# Shaping a nanobody against 6-carboxytetrahydropterin synthase

A methionine at the very tip of the target chain marked this site, where a short strand lay beside a group of helices. The target was 6-carboxytetrahydropterin synthase from Phytoactinopolyspora mesophila, and the binder was a 123-residue nanobody. All structures and outcomes described here were computed, and none was measured in an experiment.

Target sequence: MSIHIDHDHMISRASTHHARRVHGHDWEVSWLPEQQLTRNKAITAMTLAEIVATKTADGGLHCDDPDWSLIDTLASELGLTGPAAVASLGA

Starting nanobody: QVQLVESGGGLAQAGGSLRLSCAASGRTSSILALAWFRQPPGKEREFVAAGFLRGGVSYYADSVKGRFTISRDNAKNTVYLQMNSLKPEDTAVYYCAAINTLGILDEEDYLYWGQGTQVTVSS

Predicted structure:
């Protein structure tokens, strides 16, 4: 699963989500509306979206999936729990 | 301490293909992603592609979209860059690099670097 990046956009191949640069060094991500993020946090958000989309395509994210530790780590960079981030990606 | 060794560079014709390899050894358990950067002649080094070692996510610069593919063999701690539809603009020294944070686009955040492998694409 892949994400394509240029100066102004990050485009997911697996999910419906994207990021775009809005002002200077600030980014917005489609599943975190009305939040301006640093580029690295936008990368975190897009990586998380790609992981969850891939898990959904493979039959869903089970409670004992070993990737929950990675999901929790990425979500914490965004000020979220892993379950909260997964819920937001599904809305 | 992580050591990275690139291989697979060389001379290709425009439209041709090359496959680069980056083998990682040492304390690789802390590494989040392996990436490829390239430095064209007379230009600054630029991001090409990155692959997360967990989660299966790969990132690509727009300039290589649809032409380059990153893959990995976790049993060998090796990342590959398959380069198809090569253009003279792809001529550069290609570097493998390792990072333990999400700053994958910031070359100054990369902890370990290979020595580089030359790729030359003639028209």
């Amino acid at each position: 699963m892949s994400i394509h990046i240029d100066h102004d956009h990050m485009i997911s191949r697996a999910s419906t989500h994207h990021a775009r640069r809005v002002h200077g060094h600030d980014w917005e991500v489609s599943w975190l509306p009305e939040q301006q993020l640093t580029r690295n946090k936008a990368i975190t958000a897009m990586t998380l979206a790609e992981i969850v989309a891939t898990k959904t395509a493979d039959g869903g994210l089970h409670c004992d999936d070993p990737d929950w530790s990675l999901i929790d780590t990425l979500a914490s960079e965004l000020g979220l729990t892993g379950p909260a981030a997964v819920a937001s990606l599904g809305a | 301490q992580v050591q990275l060794v690139e291989s697979g560079g060389g001379l290709a014709q425009a439209g041709g293909s090359l496959r680069l390899s980056c083998a990682a050894s040492g304390r690789t358990s802390s590494i989040l992603a392996l990436a490829w950067f390239r430095q064209p002649p007379g230009k600054e080094r630029e991001f090409v592609a990155a692959g997360f070692l967990r989660g299966g996510v790969s990132y690509y610069a727009d300039s290589v979209k649809g032409r380059f593919t990153i893959s990995r063999d976790n049993a060998k701690n090796t990342v590959y860059l398959q380069m198809n539809s090569l253009k003279p603009e792809d001529t550069a020294v290609y570097y493998c690099a390792a990072i333990n944070t999400l700053g994958i686009l910031d070359e100054e955040d990369y902890l370990y670097w290979g020595q580089g492998t030359q790729v030359t694409v003639s028209s």

Residues are numbered sequentially along each chain, not by an antibody scheme. At the start, binder Ser58, Tyr60 and Asp62 paired their backbones with target Met1, Ile3 and Ile5, while binder Tyr59 lay against target Ile3, Ile5 and Ile43 and hydrogen-bonded to Thr47. In the binder's CDR3, Ile104 and Leu105 covered target Ile43, and Asp106 formed a salt bridge with target Arg39.

## The target's first strand

The first variant combined G56P in CDR2 with T101N in CDR3, and predicted binding improved. Binder Gly56 had only grazed target Met1, whereas the proline ring rested against it. Binder position 101 made no lasting contact before or after. Elsewhere, binder Phe52 reached target Leu70 and binder Asp106 gained a hydrogen bond to target Asn40, while binder Arg54 let go of target Ser69 and Leu70, and binder Val57 left target Glu50. Proline may have added nonpolar contact and stiffened the loop, but neither mutation was tried alone. Both were carried forward.

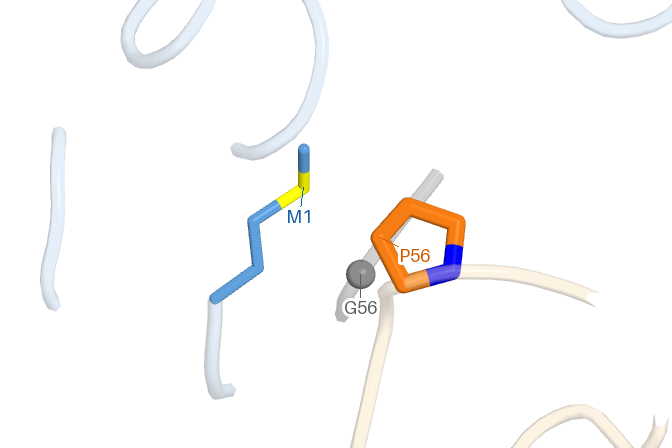
G56P is shown beside target Met1, with the old side chain in gray, the new one in orange and the target in blue. Each close-up shows one of several predicted models, with close polar atoms joined by dashes; the discussion ignores those that don't recur across predictions.

With G55R, N100D and G103N, the modelled complex seemed far more loosely bound, and the nanobody could not be placed reliably. Binder Gly55 and Asn100 had made no stable contact, and Gly103 had just brushed target Asn40. Adding two charges while replacing two flexible glycines could have disturbed the loops, but the old contacts did not identify a cause.

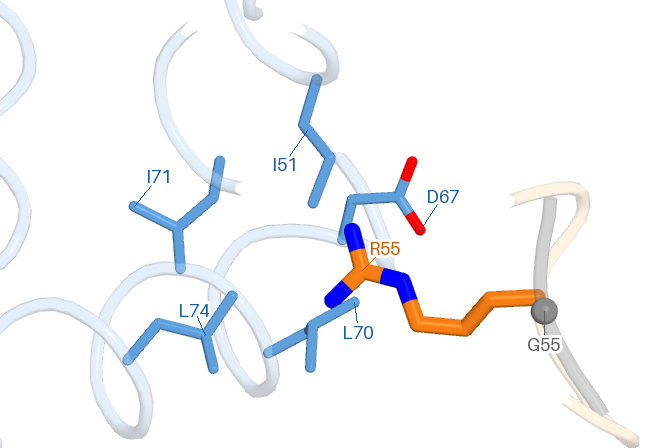
G55R is overlaid on the earlier pose, near target Ile51, Asp67, Leu70, Ile71 and Leu74.

Next to the best design so far, the S58P and Y59A variant was predicted to bind far worse. It gave no trustworthy arrangement, although either mutation offered a plausible reason. Binder Ser58 had shared backbone hydrogen bonds with target Met1 and Ile3, and proline lacks the amide hydrogen that such pairing needs. Alanine at binder position 59 removed the ring that had covered target Ile3 and Ile5, along with the hydroxyl suited to target Thr47.

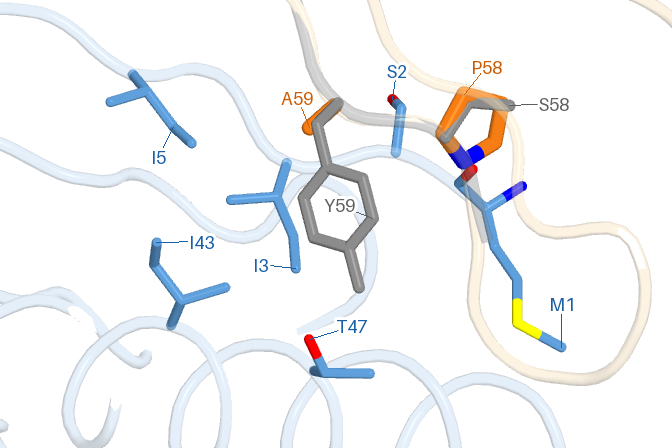
Y59A and S58P are overlaid on the earlier pose, with target Met1, Ile3, Ile5, Ile43 and Thr47.

All told, the variant carrying S58P, Y59F and L105W was expected to bind much more weakly. Its position on the target was uncertain. Phenylalanine preserved the ring at binder position 59 without the hydroxyl, and tryptophan added bulk where binder Leu105 had fitted against target Ile5, Arg39 and Ile43. With proline again at position 58, neither aromatic mutation could be judged separately.

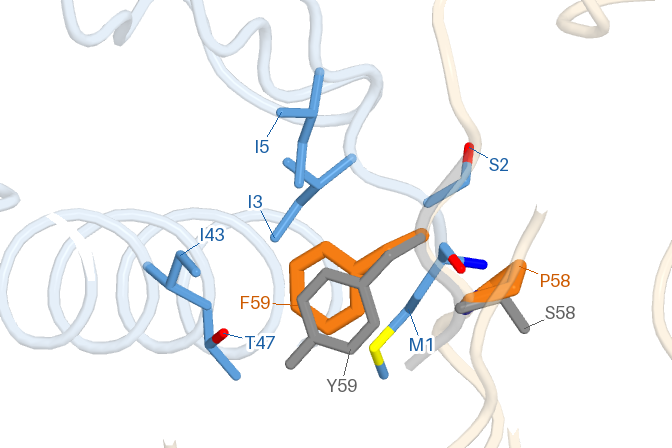
Y59F and S58P are superimposed on the earlier pose, beside target Met1, Ile3, Ile5, Ile43 and Thr47.

## CDR3 and the helix bearing target Arg39

After G103D and D106P, computed binding deteriorated sharply, and no dependable complex emerged. Proline removed the carboxylate through which binder Asp106 had engaged target Arg39 and Asn40. A new carboxylate at binder position 103, where glycine had skimmed Asn40, apparently did not compensate. A salt bridge depends on where a charge sits, so preserving a loop's net charge need not preserve its interactions.

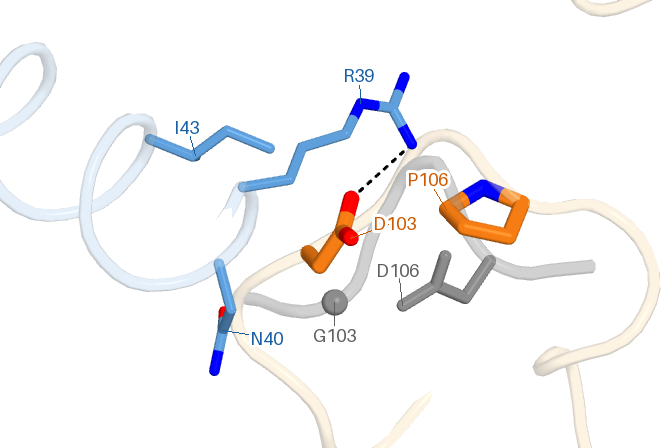
D106P and G103D are shown with target Arg39, Asn40 and Ile43.

With P56T, S58A and L105Y, the predicted complex looked much looser and had no well-defined geometry. The mutations removed the proline resting on target Met1, trimmed a side chain in the paired binder strand, and placed a large ring where leucine had met target Ile5, Arg39 and Ile43. Crowding by that tyrosine was one possible explanation.

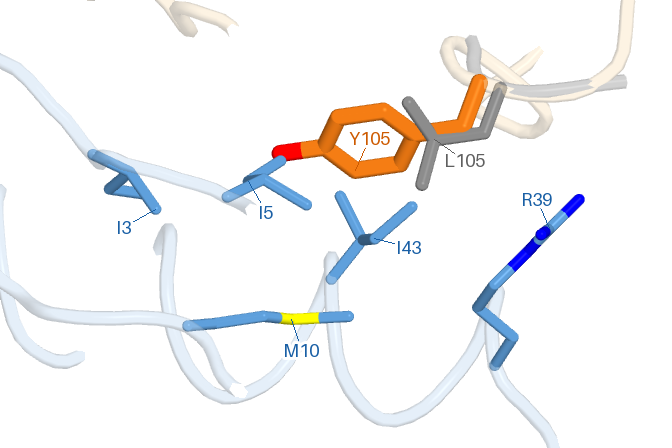
L105Y is overlaid on the earlier pose, among target Ile3, Ile5, Met10, Arg39 and Ile43.

Compared with the best design so far, the P56D, G103S and L105F variant was modelled as a far poorer binder. Its new contacts could not be assigned. Aspartate put a charge where proline had touched the nonpolar target Met1, and serine replaced the glycine near target Asn40. Every aromatic replacement of binder Leu105 had now accompanied a large loss, suggesting limited room there, although each had come with other mutations.

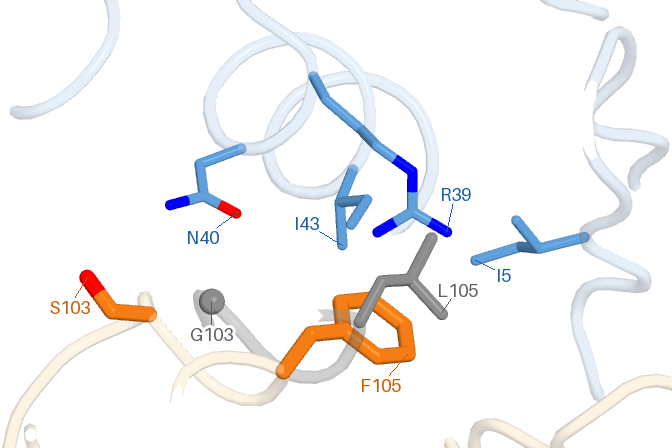
L105F and G103S are shown beside target Ile5, Arg39, Asn40 and Ile43.

Taken together, S58P, I104L and D106I greatly weakened predicted binding, leaving the nanobody's placement unresolved. Leucine was a modest change of shape for binder Ile104, which had leaned on target Ile43. The other mutations were chemically harsher: proline again threatened the strand pairing, and isoleucine could not reproduce the polar bonds of binder Asp106 with target Arg39 and Asn40.

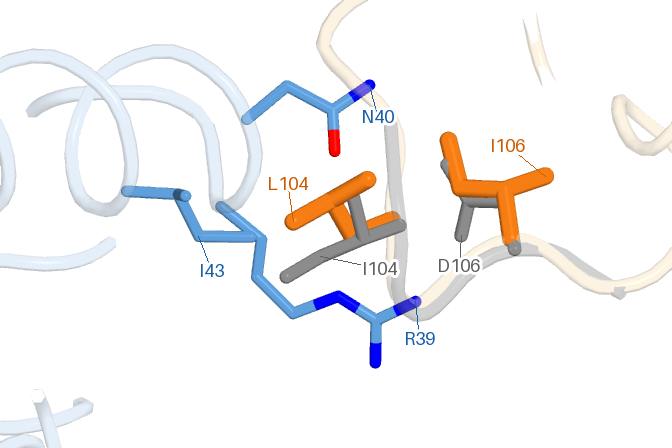
I104L and D106I are superimposed on the earlier pose, with target Arg39, Asn40 and Ile43.

## The binder's CDR1

After the single mutation A33V, predicted binding improved. Neither alanine nor valine at this binder position touched the target consistently, so the contacts did not explain the gain. The larger, branched side chain might have supported the neighbouring binding loops from within the nanobody. A33V joined G56P and T101N in the best design so far.

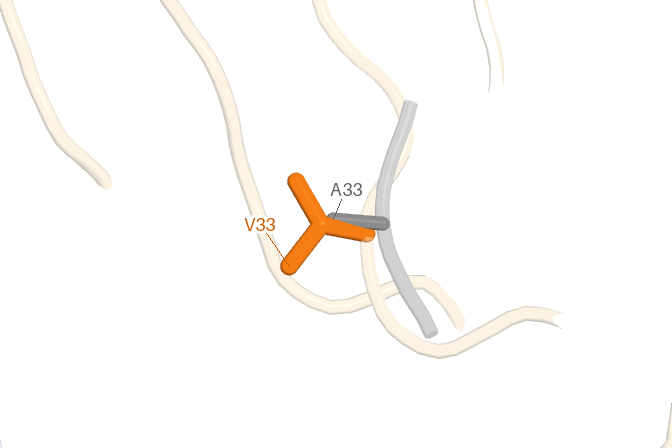
A33V is shown with no target residue close enough to be drawn.

## Around target Met1 and Asn40

With S58H and G103Q, the computed complex seemed far less tightly held. Binder His58 kept the backbone bonds to target Met1 and Ile3, and binder Gln103 settled against target Asn40. The binder also picked up contacts with target Asp6, Glu50 and Leu74. However, binder Val57 lost contact with target Met1, and binder Asp106 lost its hydrogen bond to target Asn40. The new contacts may have been worth less than those that disappeared.

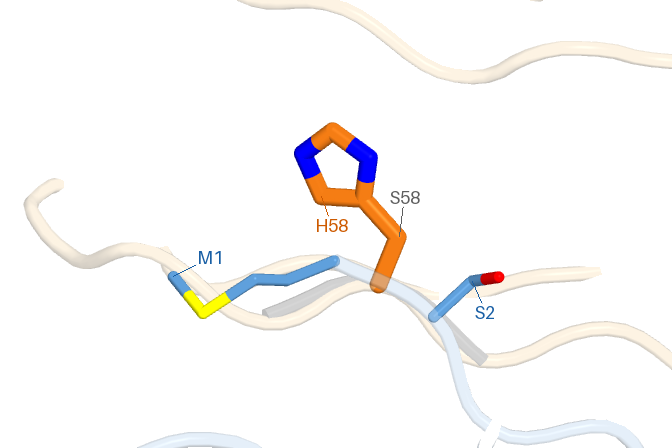
S58H is shown next to target Met1 and Ser2.

Against the best design so far, the L102N and G103Q variant was predicted to bind much worse. Binder Leu102 had lain against target Thr44 and Thr47, whereas asparagine hydrogen-bonded to Thr44 and touched target Leu74. Binder Gln103 both contacted and hydrogen-bonded to target Asn40, and binder Val57 regained target Glu50. Once again, binder Asp106 lost its bond to Asn40. This repetition suggested that the long glutamine competed for that partner, though losing the nonpolar leucine could also have mattered.

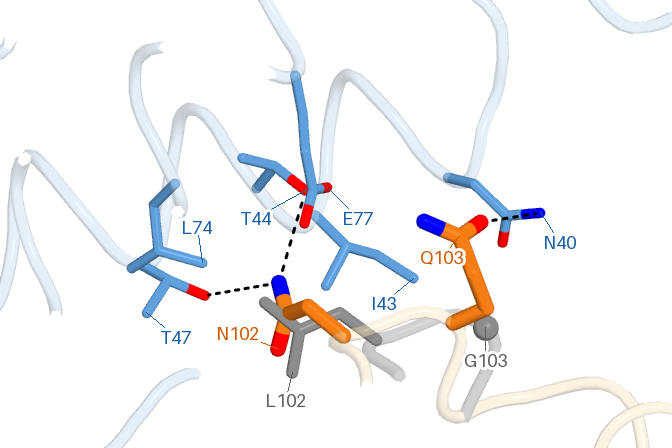
L102N and G103Q are shown with target Asn40, Ile43, Thr44, Thr47, Leu74 and Glu77.

Overall, the P56L and D106S variant was expected to bind far more weakly. Binder Leu56 lay against target Asp67 instead of Met1, pairing a nonpolar side chain with a charged one. Binder Ser106 kept neither the salt bridge to target Arg39 nor the hydrogen bond to Asn40. Binder Val57 and Leu102 also withdrew from target Thr47, and Leu102 from Thr44, while binder Asp62 came against target Asp6. Both mutations gave up established contacts, so either could have contributed.

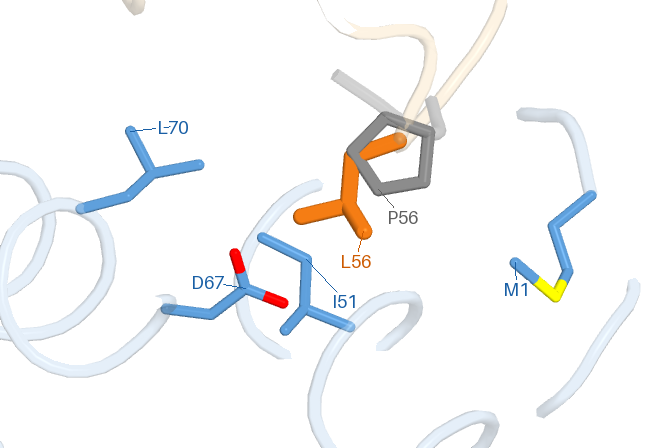
P56L is shown among target Met1, Ile51, Asp67 and Leu70.

## CDR2 between the target's strand and helices

Following Y59R alone, modelled binding deteriorated steeply, and no credible docking remained. Here the loss could be assigned to one position. Binder Tyr59 had linked two parts of the site, covering target Ile3 and Ile5 on the strand while hydrogen-bonding to Thr47 on the helix. Arginine can also donate hydrogen bonds, but its flexible, charged side chain was probably a poor match for the isoleucines.

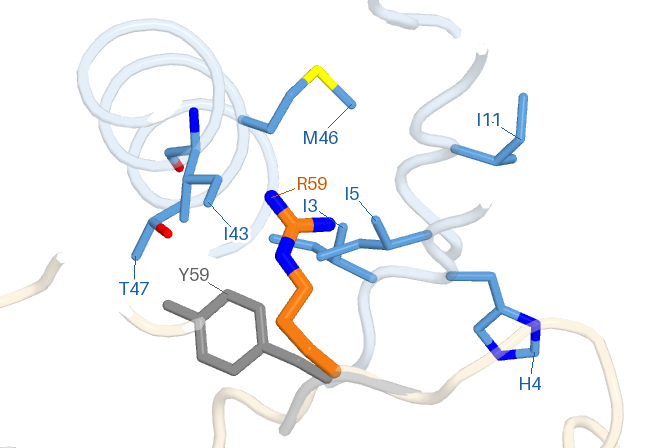
Y59R is overlaid on the earlier pose, near target Ile3, Ile5, Ile11, Ile43, Met46 and Thr47.

With F52D and Y59I, the predicted complex appeared much more loosely bound, and its arrangement was uncertain. Aspartate put a charge where binder Phe52 had met target Thr47 and Leu70. Isoleucine kept binder position 59 nonpolar but lacked tyrosine's reach and hydroxyl. The result was consistent with a need for tyrosine there, without separating the two mutations.

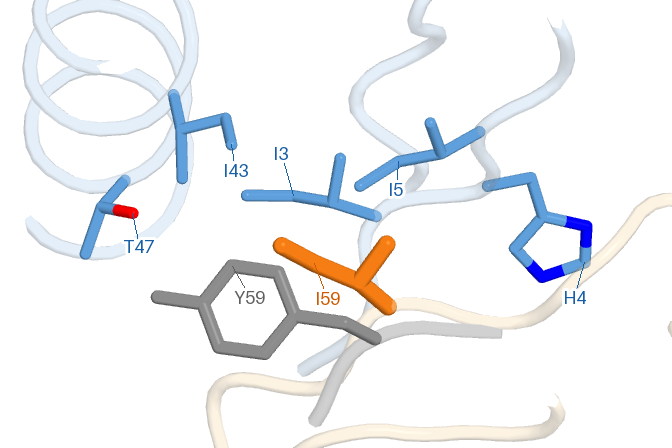
Y59I is superimposed on the earlier pose, beside target Ile3, His4, Ile5, Ile43 and Thr47.

Next to the best design so far, the G55Y, N101T and G103N variant was predicted to bind better. Where binder Gly55 had made no lasting contact, tyrosine nestled against target Met1, Ile51, Asp67 and Leu70 and hydrogen-bonded to Asp67. A ring with a polar tip plausibly suited this nonpolar patch with an acidic edge. Binder Asn103 turned a glancing touch on target Asn40 into close contact and a hydrogen bond. Being shorter than glutamine, it may have left room for binder Asp106, which kept its own bond to Asn40.

N101T restored the starting residue, still without steady contact. Binder Pro56 gained a backbone bond to target Met1, and binder Tyr59 and Asp62 met target Ile43 and Asp6, respectively. Meanwhile, binder Phe52 left target Thr47 and Leu70, and binder Val57 left Thr47. All three mutations were carried forward, with none individually credited. G103N had also appeared in the much poorer variant with G55R and N100D, so it did not ensure a gain.

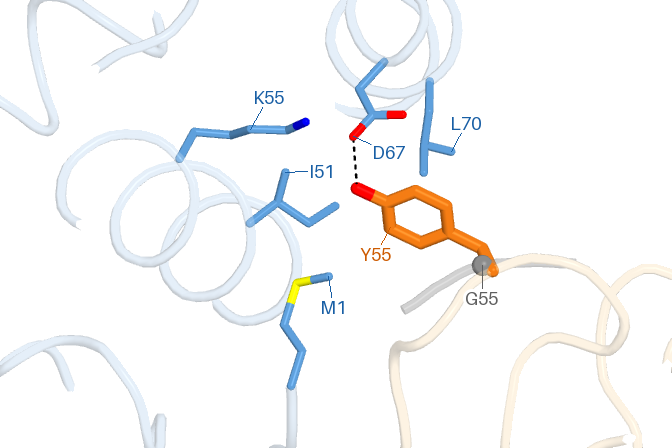
G55Y is shown with target Met1, Ile51, Lys55, Asp67 and Leu70.

All told, the S58A variant was computed to bind about as strongly as the best design so far. Binder Ala58 retained the backbone bonds to target Met1 and Ile3, although binder Pro56 lost its backbone bond to Met1. The serine hydroxyl therefore seemed dispensable, which pointed toward P56T or L105Y in the earlier loss involving S58A. The mutation was not kept.

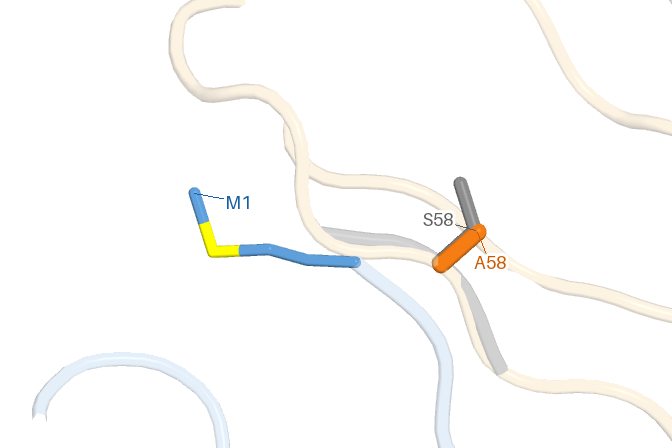
S58A is shown beside target Met1.

## The whole interface

The best design overall carried A33V, G55Y, G56P and G103N. It was predicted to bind far better than the starting nanobody, and its interface was modelled with confidence.

Final nanobody: QVQLVESGGGLAQAGGSLRLSCAASGRTSSILVLAWFRQPPGKEREFVAAGFLRYPVSYYADSVKGRFTISRDNAKNTVYLQMNSLKPEDTAVYYCAAINTLNILDEEDYLYWGQGTQVTVSS

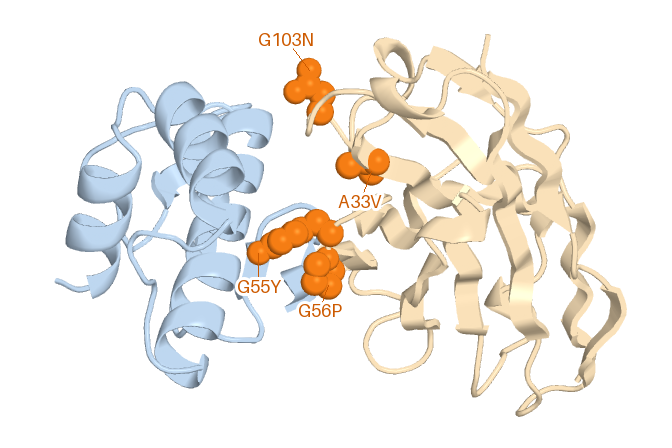
The whole final complex is shown with the target in pale blue, the binder in pale orange and the side chains that differ from the start as orange spheres.

The predictions favored a binder that paired its backbone with the target's first strand through positions 56, 58, 60 and 62, with proline at 56 against target Met1 and a small serine or alanine at 58. They favored tyrosine at binder positions 55 and 59, each combining nonpolar contact with a hydrogen bond, to target Asp67 and Thr47 respectively. In CDR3, the preferred combination was asparagine at 103 for target Asn40, aliphatic residues at 104 and 105 over target Ile43, and aspartate at 106 for target Arg39 and Asn40. Valine at binder position 33 helped without steady contact.

The clearest thing to avoid, according to the predictions, was arginine in place of binder Tyr59. On evidence from combined mutations only, they also disfavored other replacements of that tyrosine, proline at 58, glutamine at 103, aromatic rings at 105, and the loss of binder Pro56 or Asp106.